User: The target is an ASCH domain-containing protein, with this sequence: MQKIMFDDRYGLTQAVIDGRKTVTRRTELEDDANYVARHWNQIYHPQHCYYRDARGLCQLVNRQTDKVFVPRYKLGEIVAVAQSYRDAGYECLPYRDTDEYVYLKRDGVVIPDLSVAAAGVTNKMFASAKQMPYRVWITGIRIERLQDISDEDCLREGVCYLPEIDRYYFERKDKEQGFYFNSPREAFAALIDKVSGKGTWNSNPFVVVYEFEVMQ

The starting design is a 90-residue minibinder: MSEEEEVEEILREAGDGVLDELYDAQQEFKSEVIGPRPASLSSEELRRLAREKAEEWLKENGLDESKVERTAKILLAAYIYQRKNFGSVI

Structure prediction before any mutation:
Amino acid sequence: MQKIMFDDRYGLTQAVIDGRKTVTRRTELEDDANYVARHWNQIYHPQHCYYRDARGLCQLVNRQTDKVFVPRYKLGEIVAVAQSYRDAGYECLPYRDTDEYVYLKRDGVVIPDLSVAAAGVTNKMFASAKQMPYRVWITGIRIERLQDISDEDCLREGVCYLPEIDRYYFERKDKEQGFYFNSPREAFAALIDKVSGKGTWNSNPFVVVYEFEVMQ
Amino acid sequence: MSEEEEVEEILREAGDGVLDELYDAQQEFKSEVIGPRPASLSSEELRRLAREKAEEWLKENGLDESKVERTAKILLAAYIYQRKNFGSVI
Repeated sequence: MQKIMFDDRYGLTQAVIDGRKTVTRRTELEDDANYVARHWNQIYHPQHCYYRDARGLCQLVNRQTDKVFVPRYKLGEIVAVAQSYRDAGYECLPYRDTDEYVYLKRDGVVIPDLSVAAAGVTNKMFASAKQMPYRVWITGIRIERLQDISDEDCLREGVCYLPEIDRYYFERKDKEQGFYFNSPREAFAALIDKVSGKGTWNSNPFVVVYEFEVMQ
Repeated sequence: MSEEEEVEEILREAGDGVLDELYDAQQEFKSEVIGPRPASLSSEELRRLAREKAEEWLKENGLDESKVERTAKILLAAYIYQRKNFGSVI
């Protein structure tokens, strides 16, 4: 089972868990997506590319080179929401006087037979997908330019609306004074530059858009 | 040993305390130092940037600055691992 990571600094993992975030944009086609972004009218024009379903894989195929863009996650795939073991609600107990492994305990019960990597206690990169309490079911996959995101999708990405002042924002871990935005797209543009790096929005790359539903 | 196996070994041997402390630095390295186009950076540029981030982080946290090379290796390994296994998170 694969894992999917969301940025905890801006409340995105919790937004997924709460069912508020139901879509995520990824640049996992990074080299190819940037090439495509510069050559869009040539590559993604129907004369040059087509979609196909090959053995349950959603593919975008270049007609001239046969180069295939395959998304990391597949339609219908169940993917674990990455959390550290501590954030997932486990107690972590010493394993055999070593620092490398721990036992997991949940609801007063030690999970039998398997130690897990101790790094996963606080670093979700090393937490086992099998032990994650939340998963997402991939319900849709599409390819878009980043800046073509709709206002609705900005909210589904984790942008918040504050009706009292008719403004948009994103959550911050450090609770610094936030900036309010006049539109969901402005909030998302700022959020995406925080998550993926300054200049991400302005580069307007092609992204894979995953739609999903959280499940437990 | 493949690059992937070497990266995973570096991260496993780093120890829990170091990986825990470095998680925020790892995210800052990805989003603030590298940014959206990591493929345009050479291996030498990536190593230099990782070293600079490691020095900054050790100094800001009052940690042993003689560990800069080890810390830089761990930051770079974590970045490569995240990029390969999770893509560029948005």

How does it sit on the target?

Reply: It binds mainly through its second and fourth helices and its tail. Binder L11 and L19 rest on target F126, while D16, D20 and Y23 line the target's stretch from A118 to N123. Binder Y81, Q82 and F86 gather around target M125, and the tail's V89 and I90 lie near target R26. All structures and outcomes here are computed, not measured. Each variant is compared with the reference, the best design so far.

User: What consequence does D20T have for binding?

Reply: Binding is predicted to strengthen, so this becomes the reference. In helix 2, aspartate both hydrogen-bonds to and rests against target T122, whereas threonine keeps only the packing. Binder Q26 gains a hydrogen bond to target N123, and binder D16 loses one to A119. Shedding a negative charge here may be what helps.

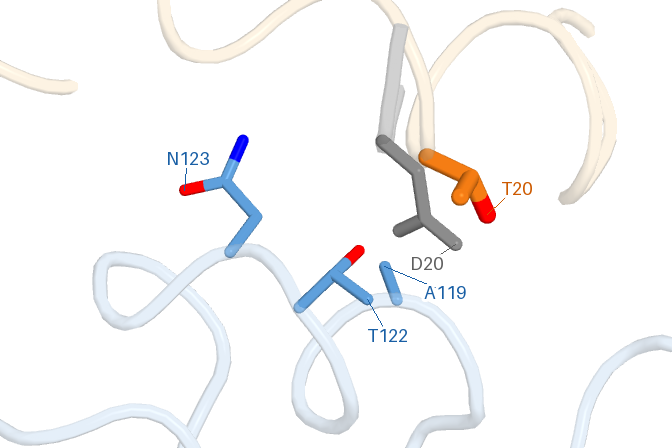
D20T near target A119, T122 and N123, with the old side chain gray, the new one orange and target residues blue. In every panel, a dashed line is a polar contact in that particular model; only those that persist from model to model count as bonds in the text.

User: Suppose someone swaps in G87E. Is that an upgrade?

Reply: No, a large predicted downgrade, with no reliable binding arrangement. The glycine follows helix 4 and only grazes target R72. Glutamate might seem a natural partner for arginine, but the tail may need glycine's small size or backbone freedom.

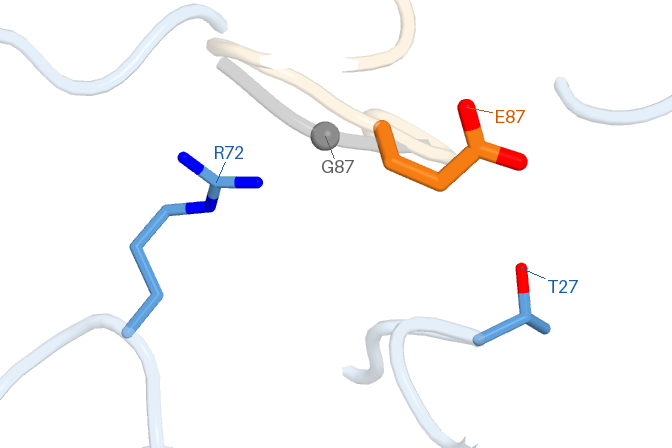
G87E with target T27 and R72.

User: Give me a call on R83K, N85A and I90L together: keep, cut or indifferent?

Reply: Cut; predicted binding worsens sharply, and the binder's placement becomes uncertain. In the reference, binder R83 brushes target R72 and the N85 backbone hydrogen-bonds to it. Binder I90 bonds through its backbone to target T24 and R26 and nestles against R25 and I192. Either anchor could be disturbed, and no single change can be blamed.

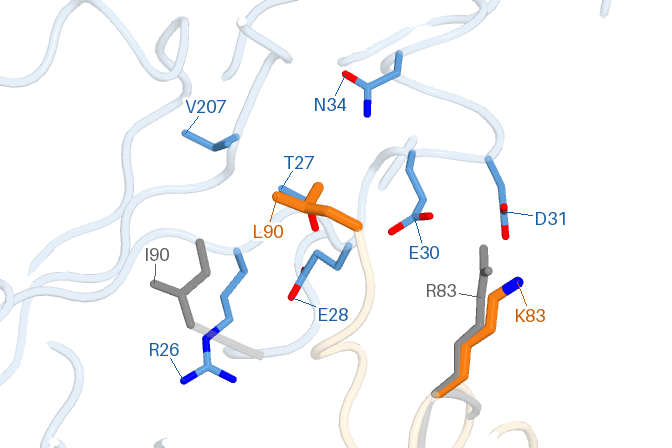
I90L and R83K, laid onto the earlier design's pose, with target residues including R26, T27 and E28.

User: What does F86L do to binding?

Reply: It becomes much weaker in the prediction, which finds no dependable fit. Binder F86, at the end of helix 4, lies against target K3, M5 and M125. Its broad ring probably covers those flexible side chains better than leucine can.

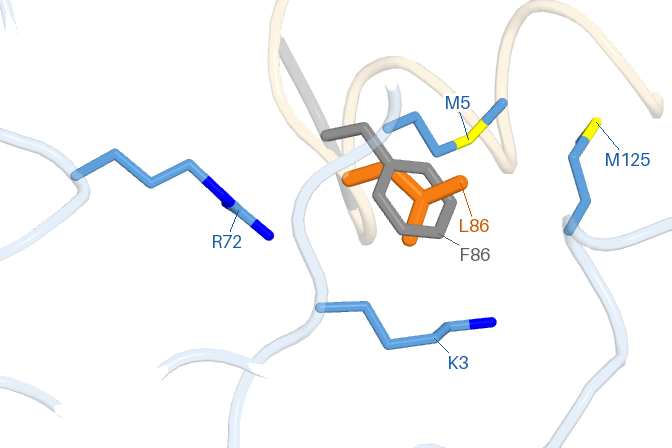
F86L among target K3, M5, R72 and M125.

User: Would A39M with Y81R and S88L be an upgrade?

Reply: No, a steep predicted downgrade, without a trustworthy docking. Binder A39, in a loop, hardly reaches target D31, but Y81 covers target M125 and F126, and S88 hydrogen-bonds to target T27. Putting a charge on a greasy patch and removing a bonding hydroxyl are both plausible costs, though they cannot be separated here.

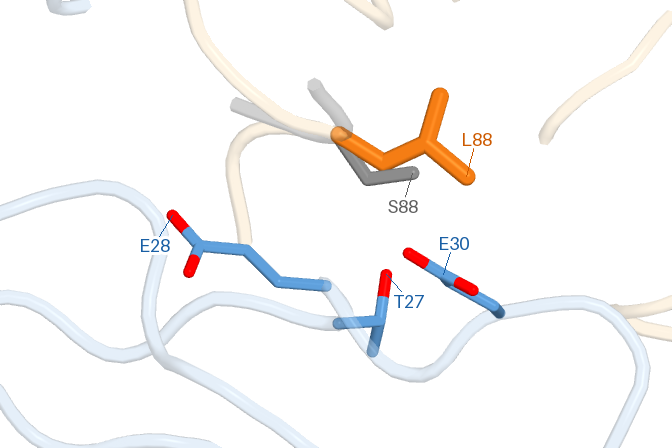
S88L beside target T27, E28 and E30.

User: Your call on D16A?

Reply: Keep; predicted binding improves, and this is the new reference. The helix 2 aspartate only skims target D99, a like charge. Alanine settles against target A118 and A119, suggesting that a small nonpolar group suits this spot.

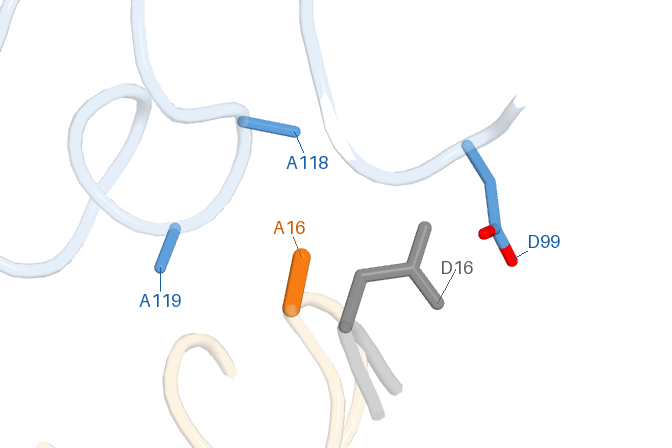
D16A with target D99, A118 and A119.

User: How does F86I affect binding?

Reply: Predicted binding is far weaker, again with no convincing placement. Isoleucine is hydrophobic, but like leucine it lacks the ring that meets target K3, M5 and M125. Shape and size therefore seem to matter as well as greasiness.

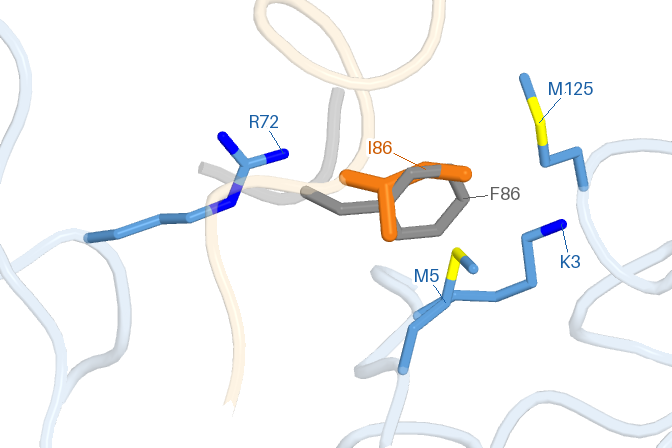
F86I among target K3, M5, R72 and M125.

User: Suppose T20N goes in. An upgrade?

Reply: Yes, a predicted upgrade, and it becomes the reference. Threonine's contacts are confined to target T122. Asparagine still bonds to and leans on T122, but also packs against A119 and hydrogen-bonds to the target backbone at A118, T122 and N123. An amide both donates and accepts hydrogen bonds, which likely suits this exposed backbone.

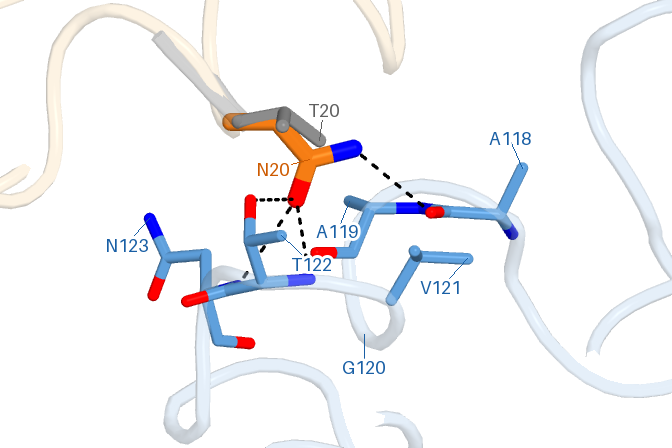
T20N beside the target stretch from A118 to N123.

User: Keep, cut or indifferent on Y23F, S31T and I34L together?

Reply: Cut; binding is predicted to worsen. All three lie in helix 2. F23 meets target N123 and K124 as tyrosine does, T31 keeps the hydrogen bond to target R9 and adds packing on V195, and position 34 has no lasting contact either way. Binder S88 even gains a bond to the backbone of target T27. These contacts do not explain the decline.

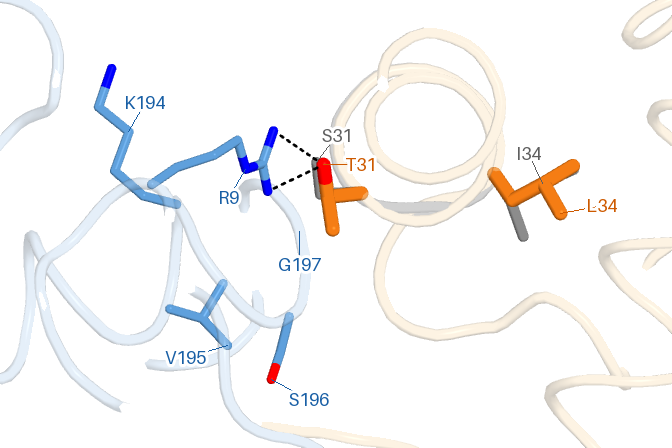
S31T and I34L with target R9 and K194 through G197.

User: What is the consequence of N20D?

Reply: Modelled binding becomes much weaker. Aspartate holds on to target T122 but loses the backbone bonds and the A119 contact. Binder L19 also lets go of target A119 and N123, and Y23 of K124. Aspartate has nearly asparagine's shape but is charged and cannot donate a hydrogen bond, so chemistry is the likely cause.

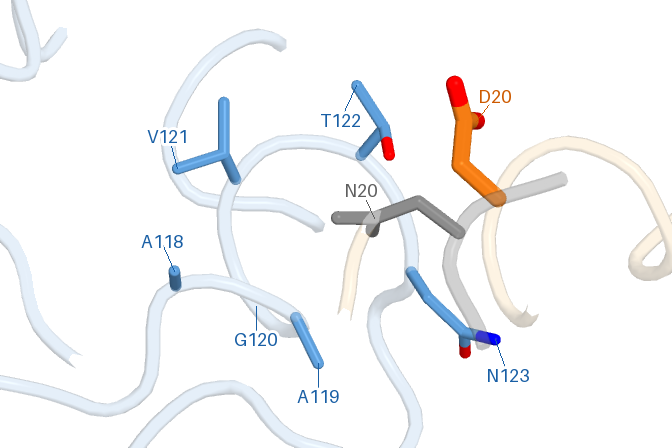
N20D beside the target stretch from A118 to N123.

User: And if someone swaps in N20E, is that an upgrade?

Reply: No, a large predicted downgrade. Glutamate forms a salt bridge with target R86 and still rests on T122, but asparagine's hydrogen bonds vanish, along with the same L19 and Y23 contacts. The ion pair apparently cannot repay those losses.

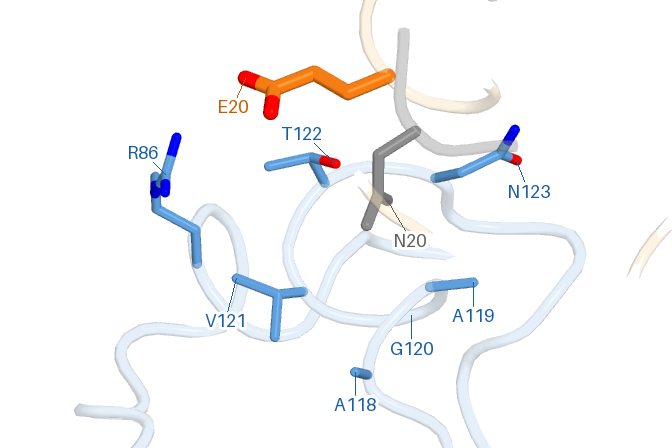
N20E with target R86 and A118 through N123.

User: Give me a call on Q82N.

Reply: Cut; predicted binding worsens greatly. In helix 4, glutamine touches both target M5 and M125, while the shorter asparagine reaches only M125. Binder S31 gains a backbone bond to target G197, but binder K30 and S88 lose contacts with target V195 and T27. Glutamine's extra length seems to help seat the binder.

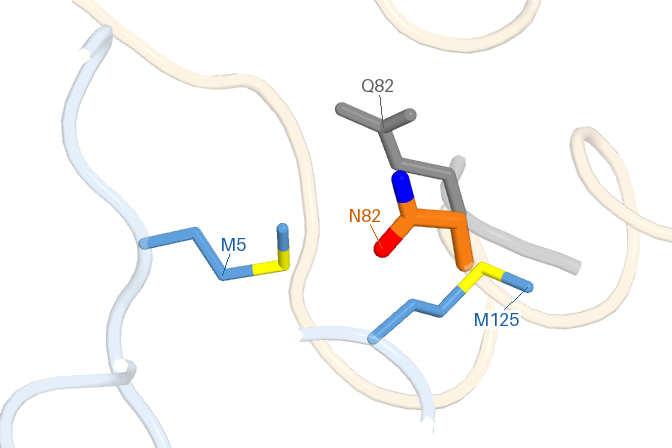
Q82N with target M5 and M125.

User: What do E9R, N20E and A78F together do to binding?

Reply: They weaken it in the prediction. Binder position 9, in helix 1, stays clear of the target. E20 again lacks asparagine's bonds, and the L19 and Y23 contacts slip too. In helix 4, F78 spreads over target N123, M125 and F126, where alanine only grazes M125. The drop is milder than with N20E alone, so the added packing may compensate, though E9R is not ruled out.

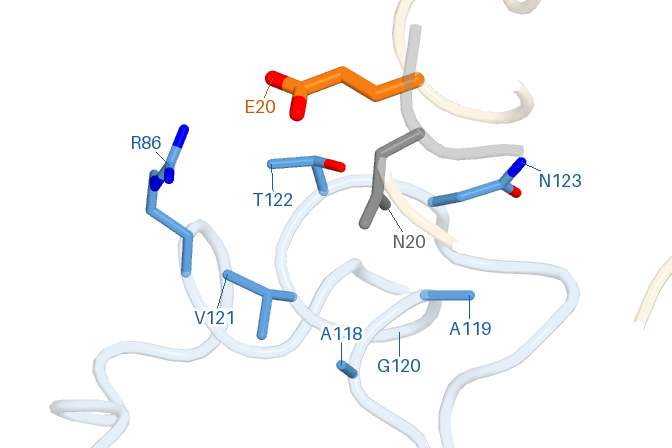
N20E near target R86, A119, T122 and N123.

User: Suppose S31T, A78M and V89T go in together. An upgrade?

Reply: Yes, a predicted upgrade, and all three enter the reference. T31 keeps its bond to target R9 and adds packing on V195, while M78 makes firmer contact with target M125. In the tail, T89 trades valine's contacts with target R26 and S196 for one with F6. Binder Y23 gains target M5, and K30 loses its bond to V195. Fuller packing may explain the gain, but no change earns the credit alone, and S31T also appears in a weaker variant.

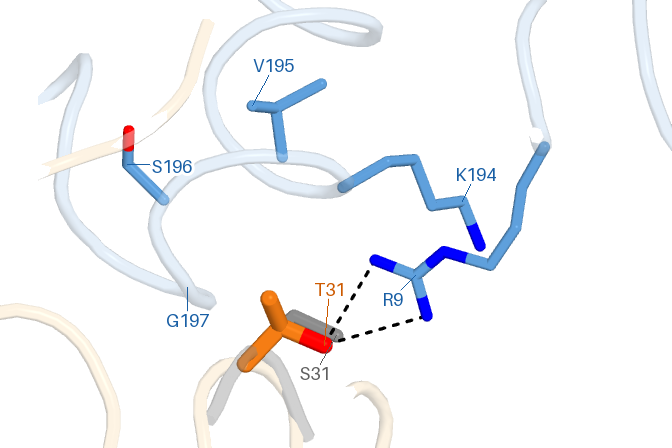
S31T with target R9 and K194 through G197.

User: Keep, cut or indifferent on Q82N, R83L and F86L?

Reply: Cut; computed binding falls a long way. N82 scarcely reaches target M5 and M125, though L83 keeps the backbone bond to target R72 and L86 meets the same partners as phenylalanine. Binder Y23 and T89 gain contacts with target M125 and R26, while N20 loses its packing on T122. Q82N and F86L each hurt alone, so both are suspects. Touching the same residues need not mean fitting them equally well.

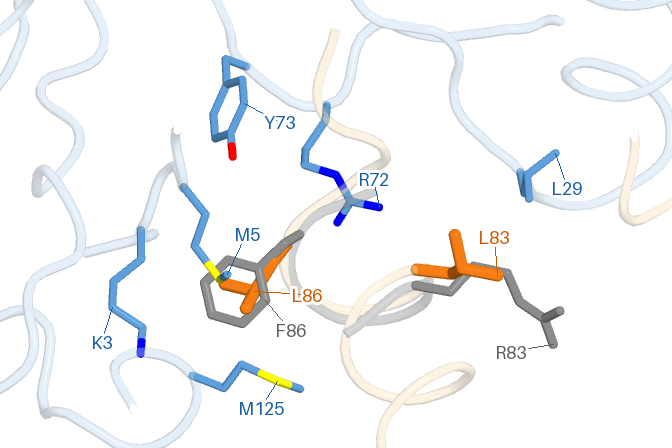
F86L and R83L with target residues including K3, M5, R72 and M125.

User: What consequence does G17R have?

Reply: Essentially none; predicted binding is about the same, and the reference stays. Neither residue at this helix 2 position holds a contact with the target. Binder T89 picks up target R26 while Y23 loses M5, with no clear net effect.

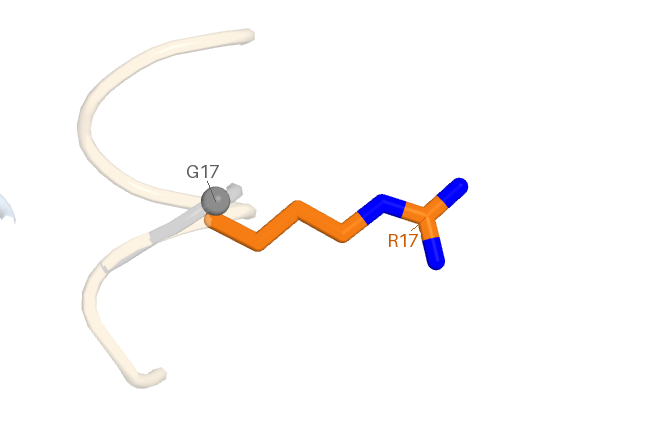
G17R, with no target residue close enough to draw.

User: Would swapping in N20A be an upgrade?

Reply: No, a predicted downgrade. Alanine only brushes target T122 and makes none of the amide's hydrogen bonds. Binder K30 regains its bond to target V195, and Y23 loses M5. The penalty is smaller than for either acid alone, which suggests that the missing bonds cost something and a negative charge costs more.

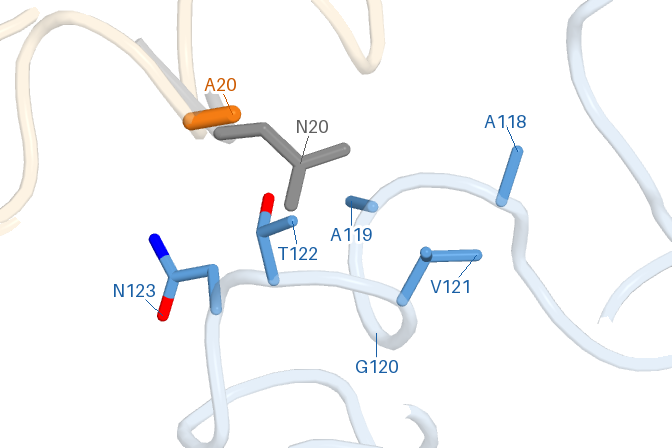
N20A beside the target stretch from A118 to N123.

User: Which design comes out best overall?

Reply: The one carrying D16A, D20N, S31T, A78M and V89T. It has a confidently modelled interface and is predicted to bind far better than the start.

Its sequence is: MSEEEEVEEILREAGAGVLNELYDAQQEFKTEVIGPRPASLSSEELRRLAREKAEEWLKENGLDESKVERTAKILLAMYIYQRKNFGSTI

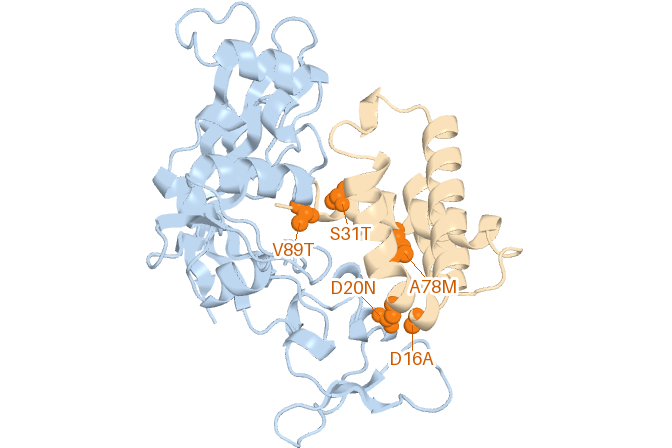
The final complex, with the target pale blue, the binder pale orange and side chains that differ from the start as orange spheres.

User: So what does this target want from a binder?

Reply: Along the target's A118 to N123 stretch, the predictions favor a small nonpolar residue at binder position 16 and asparagine at 20, whose neutral amide bonds to the backbone. They disfavor acids at both positions, even when a salt bridge forms.

Around target M5, M125 and F126, they favor broad packing: phenylalanine at binder 86 and glutamine at 82, supported by L11, L19, Y23 and Y81. Leucine or isoleucine at 86 and the shorter amide at 82 fare badly. M78, T31 and T89 are favored as a set, meeting target M125, R9 and V195, and F6 respectively.

The end of helix 4 and the tail anchor the binder at target R72 and R25 through T27. The predictions favor glycine over glutamate at 87, and caution against disturbing S88 and I90, though that evidence comes only from combined changes. Arginine at binder 17, away from the target, brings no predicted benefit.